A lone methionine sits between two glycines in a surface loop of HisH, the glutaminase subunit of imidazole glycerol phosphate synthase. This enzyme, from an Actinomycetes bacterium, was the target for a nanobody design. All structures and outcomes here were computed, and none was checked by experiment.

Target sequence: MVKLIEIIDLEVCNVVSISNMFENLGFETRIVKSPGDLANGKKLILPGVGTFEPASRKLFELGWGDYLRSNKEDFELMGICIGMHLLGHGSDEGSGMGLGFIDATAKLIETKSASVPHVGWEELEIVKSNRTLDSSVFNKFYFSHSYYMSCDDKTDIDAVFHYGGDKFPAVISKGNIIGVQFHPEKSHRYGARLLESFASFNV

Starting nanobody: QVQLQESGGGLVQAGGSLRLSCVASGRLSDTSQMVWFRQAPGKERKFVAAIMGKYYAYAESVKGRFTISRDNAKNTVHLQMNSLKPEDTAVYYCHSYNYSEGQSYWGKGTQVTVSS

Here is the predicted structure of the unmutated complex.
């Protein structure tokens, strides 16, 4: 049976490229703007680009805050870029509350020997087993961001990238919740493989 | 323009309680985010608790011991801190964000010291 992927549209970014990548992999997708639009609500993508505050505002205005917090045990959720930051408490980029699923706050990258924003391709160093990441293959993804997730519990960090002589979280997870800082939809076959792994994993 | 004033800090023995208050000197909407952060000497500033309308969140290290609440009539946010530990020693800062203005505001902080 083909798994259904439901992509949350907070009206702050273009979700079509993510939908297209899943559909090219053979998965059915739905773009949903509110919890009432969900078909089964089992496999959820929370994407976002731009700044934290508008995404946070839409998340709560459209009813996702109530739904996701109340039904946390009933789905698997991947947050992408700003969507990753929404999994935590909030962001130093701007005001707004996150979902609080992961004990983390987004903070500005401060490094001595590299520019901000961080734009480019980075290889991951996998530091903890994660069913969505295949440690037996080369993991290189496209990053475009100024803020990173500062996790209070380092066991929530599954992979890091190196930038400016420092390490930063690339993948974080807690239970059924996973966040990725990079853009799988812009990461060619590496991104497609990661999304396929997320979609194929059963609850 | 909003100015934030924290109060209620002080010295307390481990296991004790304190109640912090953050009073705003301007209009705060019901949907403004109010956040408590804390910073121990030589450490980075860390999230403690937040309230925005009916939504609230807590750092894992304080969950079950701290309670954030809001009194809109008095334009005040409270942080009730129970079962205090020496690890809670820090300067506690109040932060406000107003979505309609696109502005954030910080208080000057209040010291909390928990002795063993």
């Amino acid at each position: 049976m083909v798994k259904l992927i439901e992509i949350i549209d907070l009206e702050v970014c273009n979700v079509v490229s993510i939908s297209n990548m899943f559909e090219n992999l053979g998965f059915e997708t739905r773009i949903v703007k509110s919890p009432g639009d969900l078909a089964n609500g089992k496999k959820l993508i929370l994407p976002g680009v731009g700044t934290f505050e508008p995404a946070s505002r839409k998340l709560f205005e459209l009813g996702w805050g109530d739904y996701l917090r109340s039904n946390k045990e009933d789905f698997e959720l991947m947050g992408i870029c700003i969507g990753m930051h929404l999994l935590g408490h909030g962001s130093d980029e701007g005001s707004g509350m996150g979902l609080g699923f992961i004990d983390a706050t987004a903070k500005l990258i401060e490094t001595k020997s590299a520019s901000v924003p961080h734009v480019g391709w980075e290889e991951l160093e996998i530091v903890k087993s994660n069913r969505t990441l295949d440690s037996s293959v080369f993991n290189k993804f496209y990053f475009s961001h100024s803020y990173y997730m500062s996790c209070d519990d380092k066991t929530d960090i599954d992979a890091v990238f190196h930038y400016g002589g420092d390490k930063f979280p690339a993948v974080i997870s807690k239970g059924n919740i996973i966040g990725v800082q990079f853009h799988p939809e812009k990461s060619h076959r590496y991104g497609a493989r990661l999304l396929e792994s997320f979609a194929s994993f059963n609850v | 323009q909003v100015q934030l004033q924290e109060s209620g800090g002080g010295l307390v023995q481990a296991g004790g309680s304190l109640r912090l208050s953050c009073v705003a000197s301007g209009r705060l909407s019901d949907t403004s985010q109010m956040v408590w952060f804390r910073q121990a000497p030589g450490k980075e500033r860390k999230f403690v608790a937040a309230i925005m309308g009916k939504y609230y969140a807590y750092a894992e290290s304080v969950k079950g011991r701290f309670t954030i609440s809001r009194d809109n009539a008095k334009n005040t946010v409270h942080l009730q801190m129970n079962s205090l530990k020496p690890e809670d020693t820090a300067v506690y800062y109040c932060h406000s964000y107003n979505y309609s203005e696109g502005q954030s505001y910080w208080g000057k902080g209040t010291q909390v010291t928990v002795s063993s």

Numbering runs sequentially along each chain, without an antibody scheme. Every substitution was made in the nanobody, on the current lead.

## Variant 1: Y97R

With Y97R, predicted binding was diminished. This substitution in CDR3 traded an aromatic ring for a flexible, positively charged side chain. Neither the starting design nor the variant could be placed reliably on the target, so no contact explained the difference.

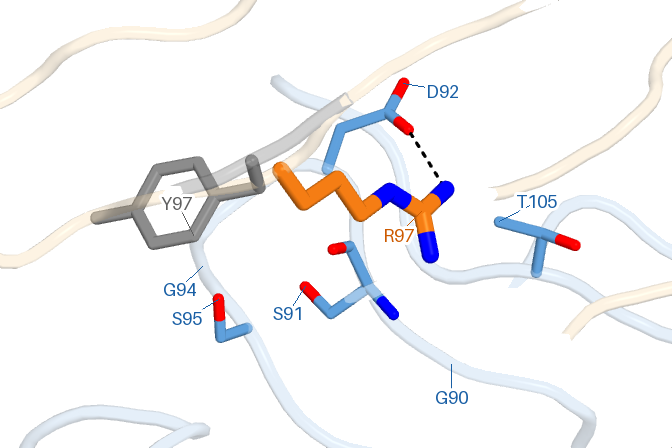
Y97R near target D92, G94 and S95, with the old side chain in gray, the new one in orange and target residues in blue. Only one of the repeated predictions is pictured each time, with dashes for its possible hydrogen bonds; the text follows the consensus of the predictions, so the two can differ.

## Variant 2: E101D

E101D was compared with the current lead, and its modelled binding was judged worse. It kept a negative charge in CDR3 but shortened its reach by one carbon. The binding mode remained undefined.

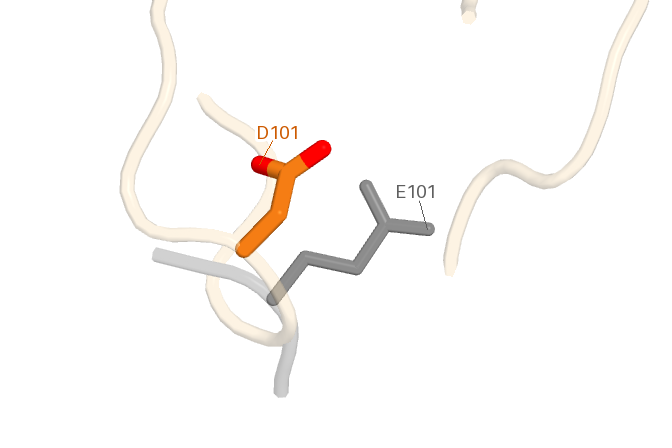
E101D, with no target residue near enough to draw.

## Variant 3: A59G

Next came A59G, which hurt predicted binding. Glycine can loosen a backbone, here in CDR2, but without a dependable pose that explanation was only a guess.

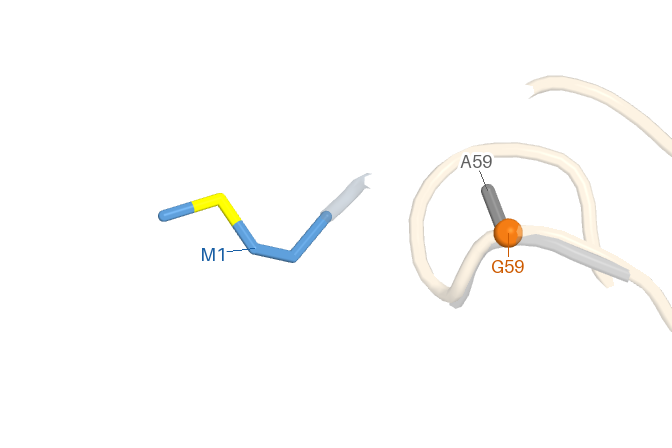
A59G, shown with target M1.

## Variant 4: Y55I

Y55I undermined the modelled interaction. This CDR2 position stayed hydrophobic but lost its ring and hydroxyl. No trustworthy contacts were available for either side chain.

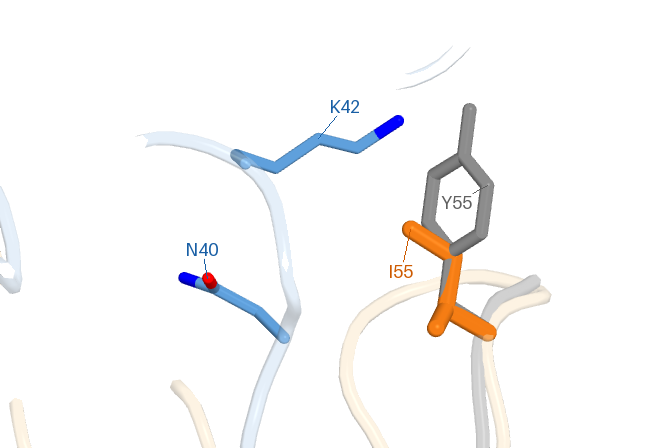
Y55I, shown with target N40 and K42.

## Variant 5: Y58R

The Y58R variant was expected to bind less readily than the current lead. Putting a positive charge in place of another CDR2 tyrosine left the nanobody's placement unresolved.

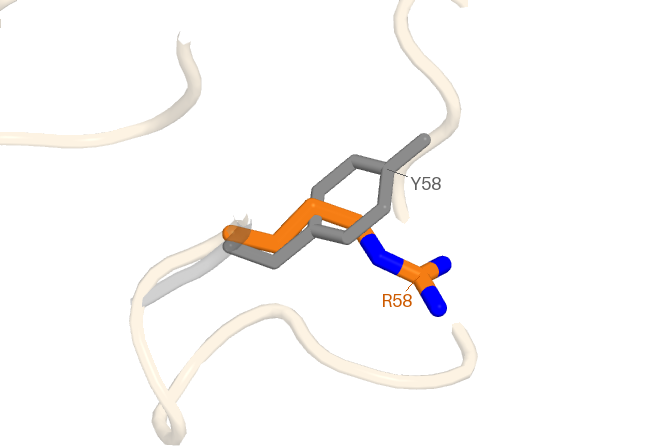
Y58R, with no target residue in close range.

## Variant 6: I51Y

With I51Y, computed binding fell. This CDR2 position usually faces into a nanobody's core, where tyrosine may have fitted poorly, though the uncertain complex could not confirm that.

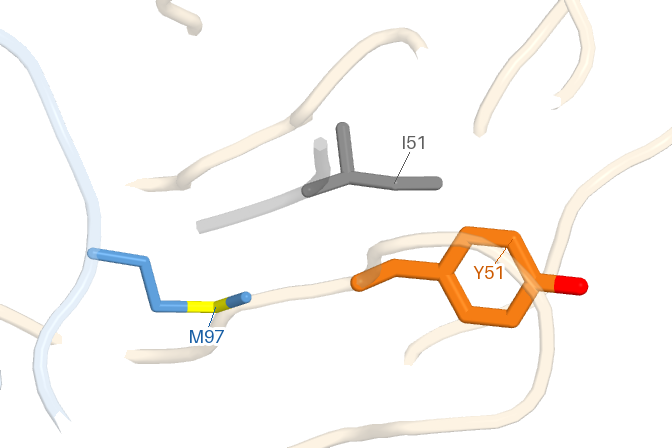
I51Y, shown with target M97.

## Variant 7: Y55A, Y97W and Y99F

Y55A, Y97W and Y99F were tested together, and predicted binding was judged worse. One CDR2 ring was removed, while in CDR3 one ring grew and another lost its hydroxyl. The pose was still unreliable, and their effects could not be separated.

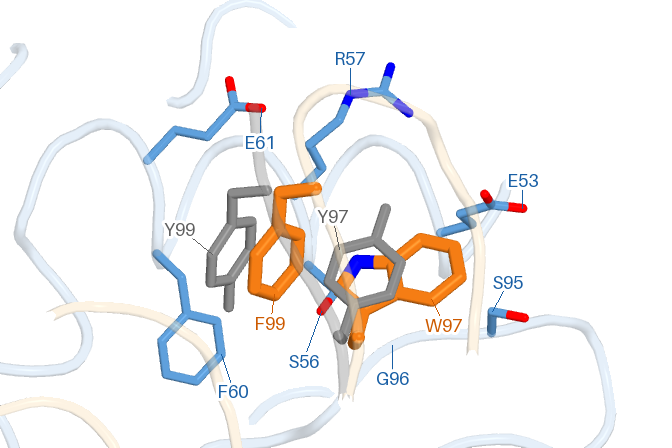
Y97W and Y99F near target E53, S56, R57 and F60.

## Variant 8: Y97N

Y97N hurt modelled binding. A small amide thus joined arginine in faring worse than tyrosine at this CDR3 position, again with no settled interface to show why. The starting design remained the current lead.

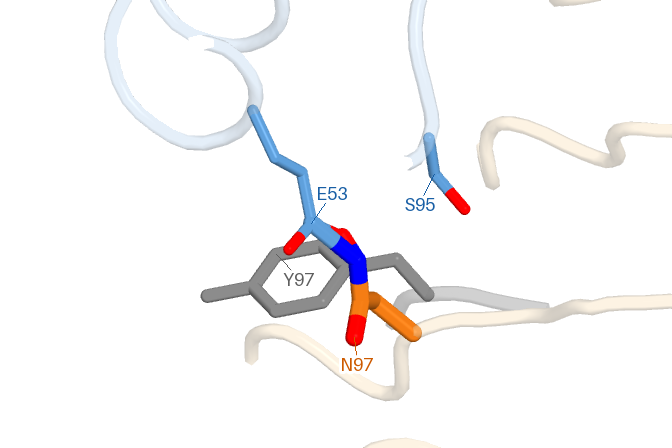
Y97N near target E53 and S95.

## Variant 9: S32H

S32H reinforced the predicted interaction and was carried forward. The nanobody now took up an interpretable pose, although the new CDR1 histidine made no persistent contact with the target. Its effect may have been indirect, perhaps through the shape of the loop that also carried binder Q33.

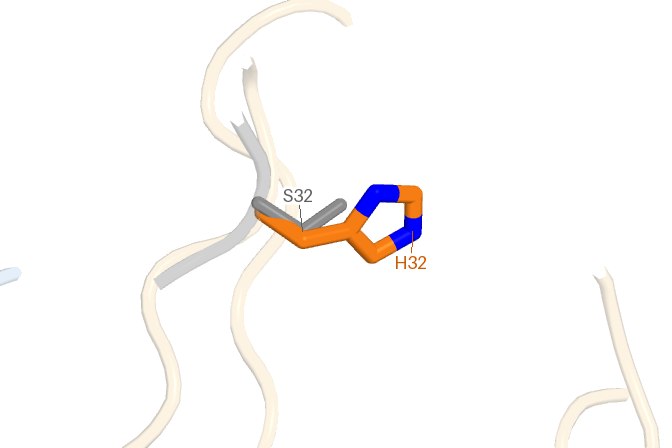
S32H, with no target residue close enough to appear.

## Variant 10: A57N

The A57N variant was predicted to bind far more readily than the current lead, and replaced it. The CDR2 alanine had made no lasting contact. Asparagine hydrogen-bonded to target R69 and to the backbone of target H89 and G98, and also rested against H89. An amide can both donate and accept hydrogen bonds, which probably suited a spot where an arginine met exposed loop backbone.

The pose also moved. Binder Q33 switched its hydrogen bond from the backbone of target M97 to that of G96, and lay against that glycine. Framework F37 gained contact with target D92, while binder E44 no longer sat near that residue's like charge. Binder A50 lost most of its contact with target M97. The benefit may therefore have come from the new seating as well as the amide itself.

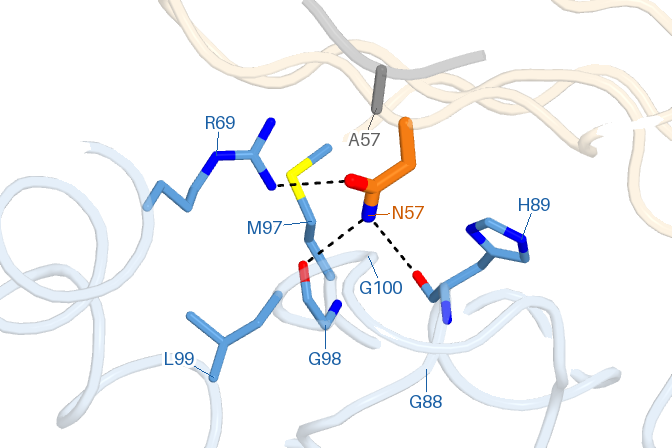
A57N among target R69, H89, M97 and G98.

## Variant 11: A50W

With A50W, predicted binding dropped sharply. The CDR2 alanine had only grazed target M97, and with tryptophan there the complex lost its defined pose. A light contact evidently did not guarantee spare room: the large indole probably crowded the methionine or neighbouring binder side chains.

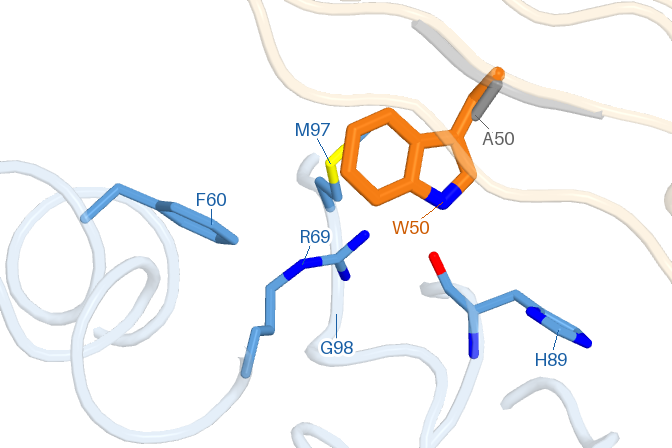
A50W overlaid on the earlier pose, near target F60, H89 and M97.

## Variant 12: S29T

S29T was compared with the current lead, and its computed binding was judged about equivalent. Neither side chain at this CDR1 position consistently reached the target, so an extra methyl group presumably had little to affect. It was not kept.

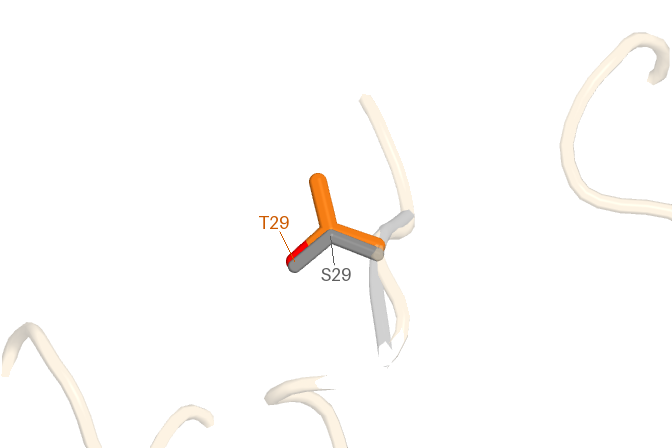
S29T, with no target residue within drawing range.

## Variant 13: T31S, M52F and G53D

T31S, M52F and G53D together helped predicted binding, and all were carried forward. Position 31 in CDR1 and position 53 in CDR2 had no stable target contacts before or after. At CDR2 position 52, phenylalanine lay against target F60 and M97, as methionine had. A rigid ring could suit that hydrophobic patch, but no variant isolated its contribution.

Nearby, binder Q33 exchanged its hydrogen bond to the backbone of target G96 for bonds to the backbone of G94 and M97. Binder Y55 also settled against target R69.

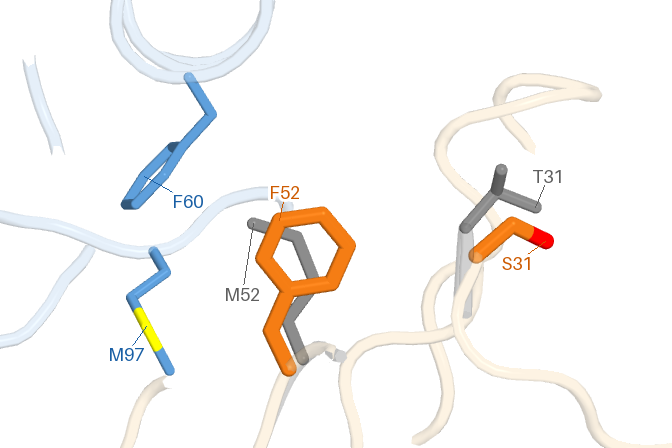
M52F and T31S, shown with target F60 and M97.

## Variant 14: Q33M

Q33M severely undermined the modelled interaction. The CDR1 glutamine had hydrogen-bonded to the backbone of target G94 and M97 while nestling against G96 and M97. With methionine, no reliable pose remained. The side chains are similar in length, so the likely loss was the amide. Glycine-rich loops leave their backbone accessible, and a thioether is a poor partner for those polar groups.

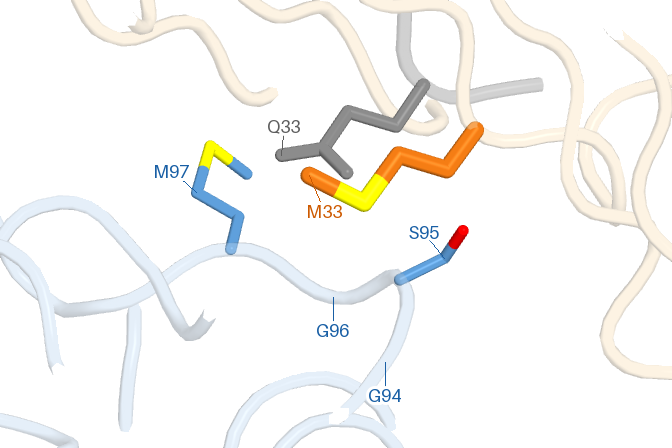
Q33M beside target G94, S95, G96 and M97.

## Variant 15: A50G, Y97V and S100T

The variant combining A50G, Y97V and S100T was expected to bind far less readily than the current lead. In CDR3, Y97 had hydrogen-bonded to target E53 and R57 and lain against E53, S95 and G96. Valine merely brushed G94 and S95. Position 100 lost a faint contact with target R57, while glycine at 50 skimmed target M97 much as alanine had.

The pose changed too. Binder Q33 traded its backbone partners G94 and M97 for G96, binder F37 left target D92, and binder Y99 gained contact with target S95. Losing the tyrosine was the most plausible cause, consistent with the earlier results at position 97, but this variant did not isolate it.

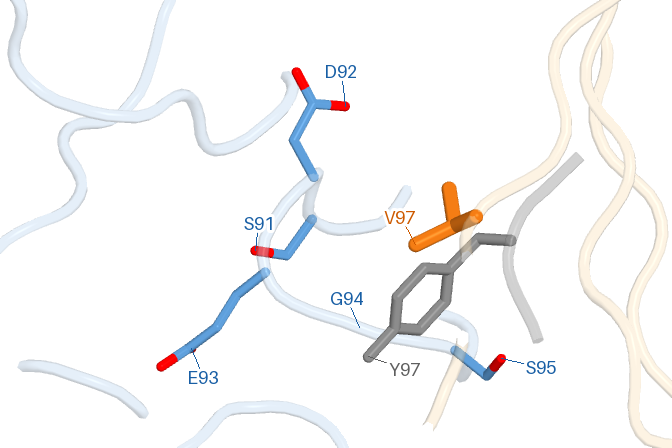
Y97V near target E93, G94 and S95.

## What the predictions favored

The best design was variant 13, carrying T31S, S32H, M52F, G53D and A57N. It had a confidently modelled interface and far better predicted binding than the start.

Final nanobody: QVQLQESGGGLVQAGGSLRLSCVASGRLSDSHQMVWFRQAPGKERKFVAAIFDKYYNYAESVKGRFTISRDNAKNTVHLQMNSLKPEDTAVYYCHSYNYSEGQSYWGKGTQVTVSS

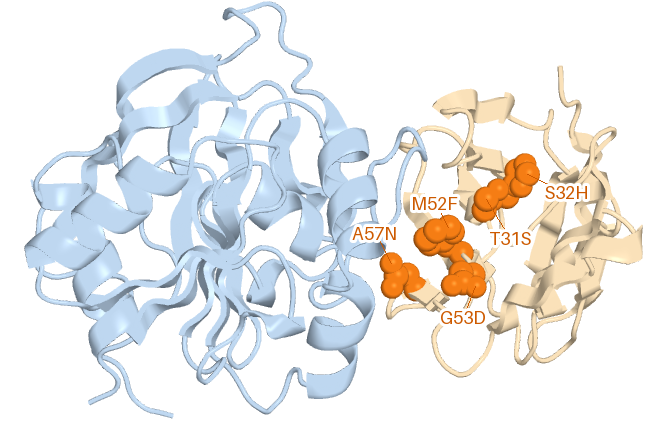
The final complex, with the target in pale blue, the binder in pale orange and the substituted side chains as orange spheres.

The predictions favored a binder that paired polar side chains with the backbone of the target's glycine-rich loop and set aromatic rings around target M97. The clearest evidence supported amides at binder positions 33 and 57: glutamine for the backbone of target G94 and M97, and asparagine for target R69 and the backbone of H89 and G98. Histidine at 32 was also favored, apparently indirectly.

Binder F52 and Y55 covered target F60 and M97. In CDR3, Y97 and Y99 combined ring contacts with hydrogen bonds to the helix carrying target E53, S56 and R57. Framework F37, F47 and W106 extended the packing, and binder E44, K46 and K54 formed salt bridges with target K107, D152 and D66, respectively, though none of these was tested by substitution.

The models argued against bulk at binder position 50, against a nonpolar replacement for Q33, and against giving up the tyrosines at 55 and 97. For this target, they favored a small residue beside the methionine, aromatic rings around it and amides facing the exposed backbone.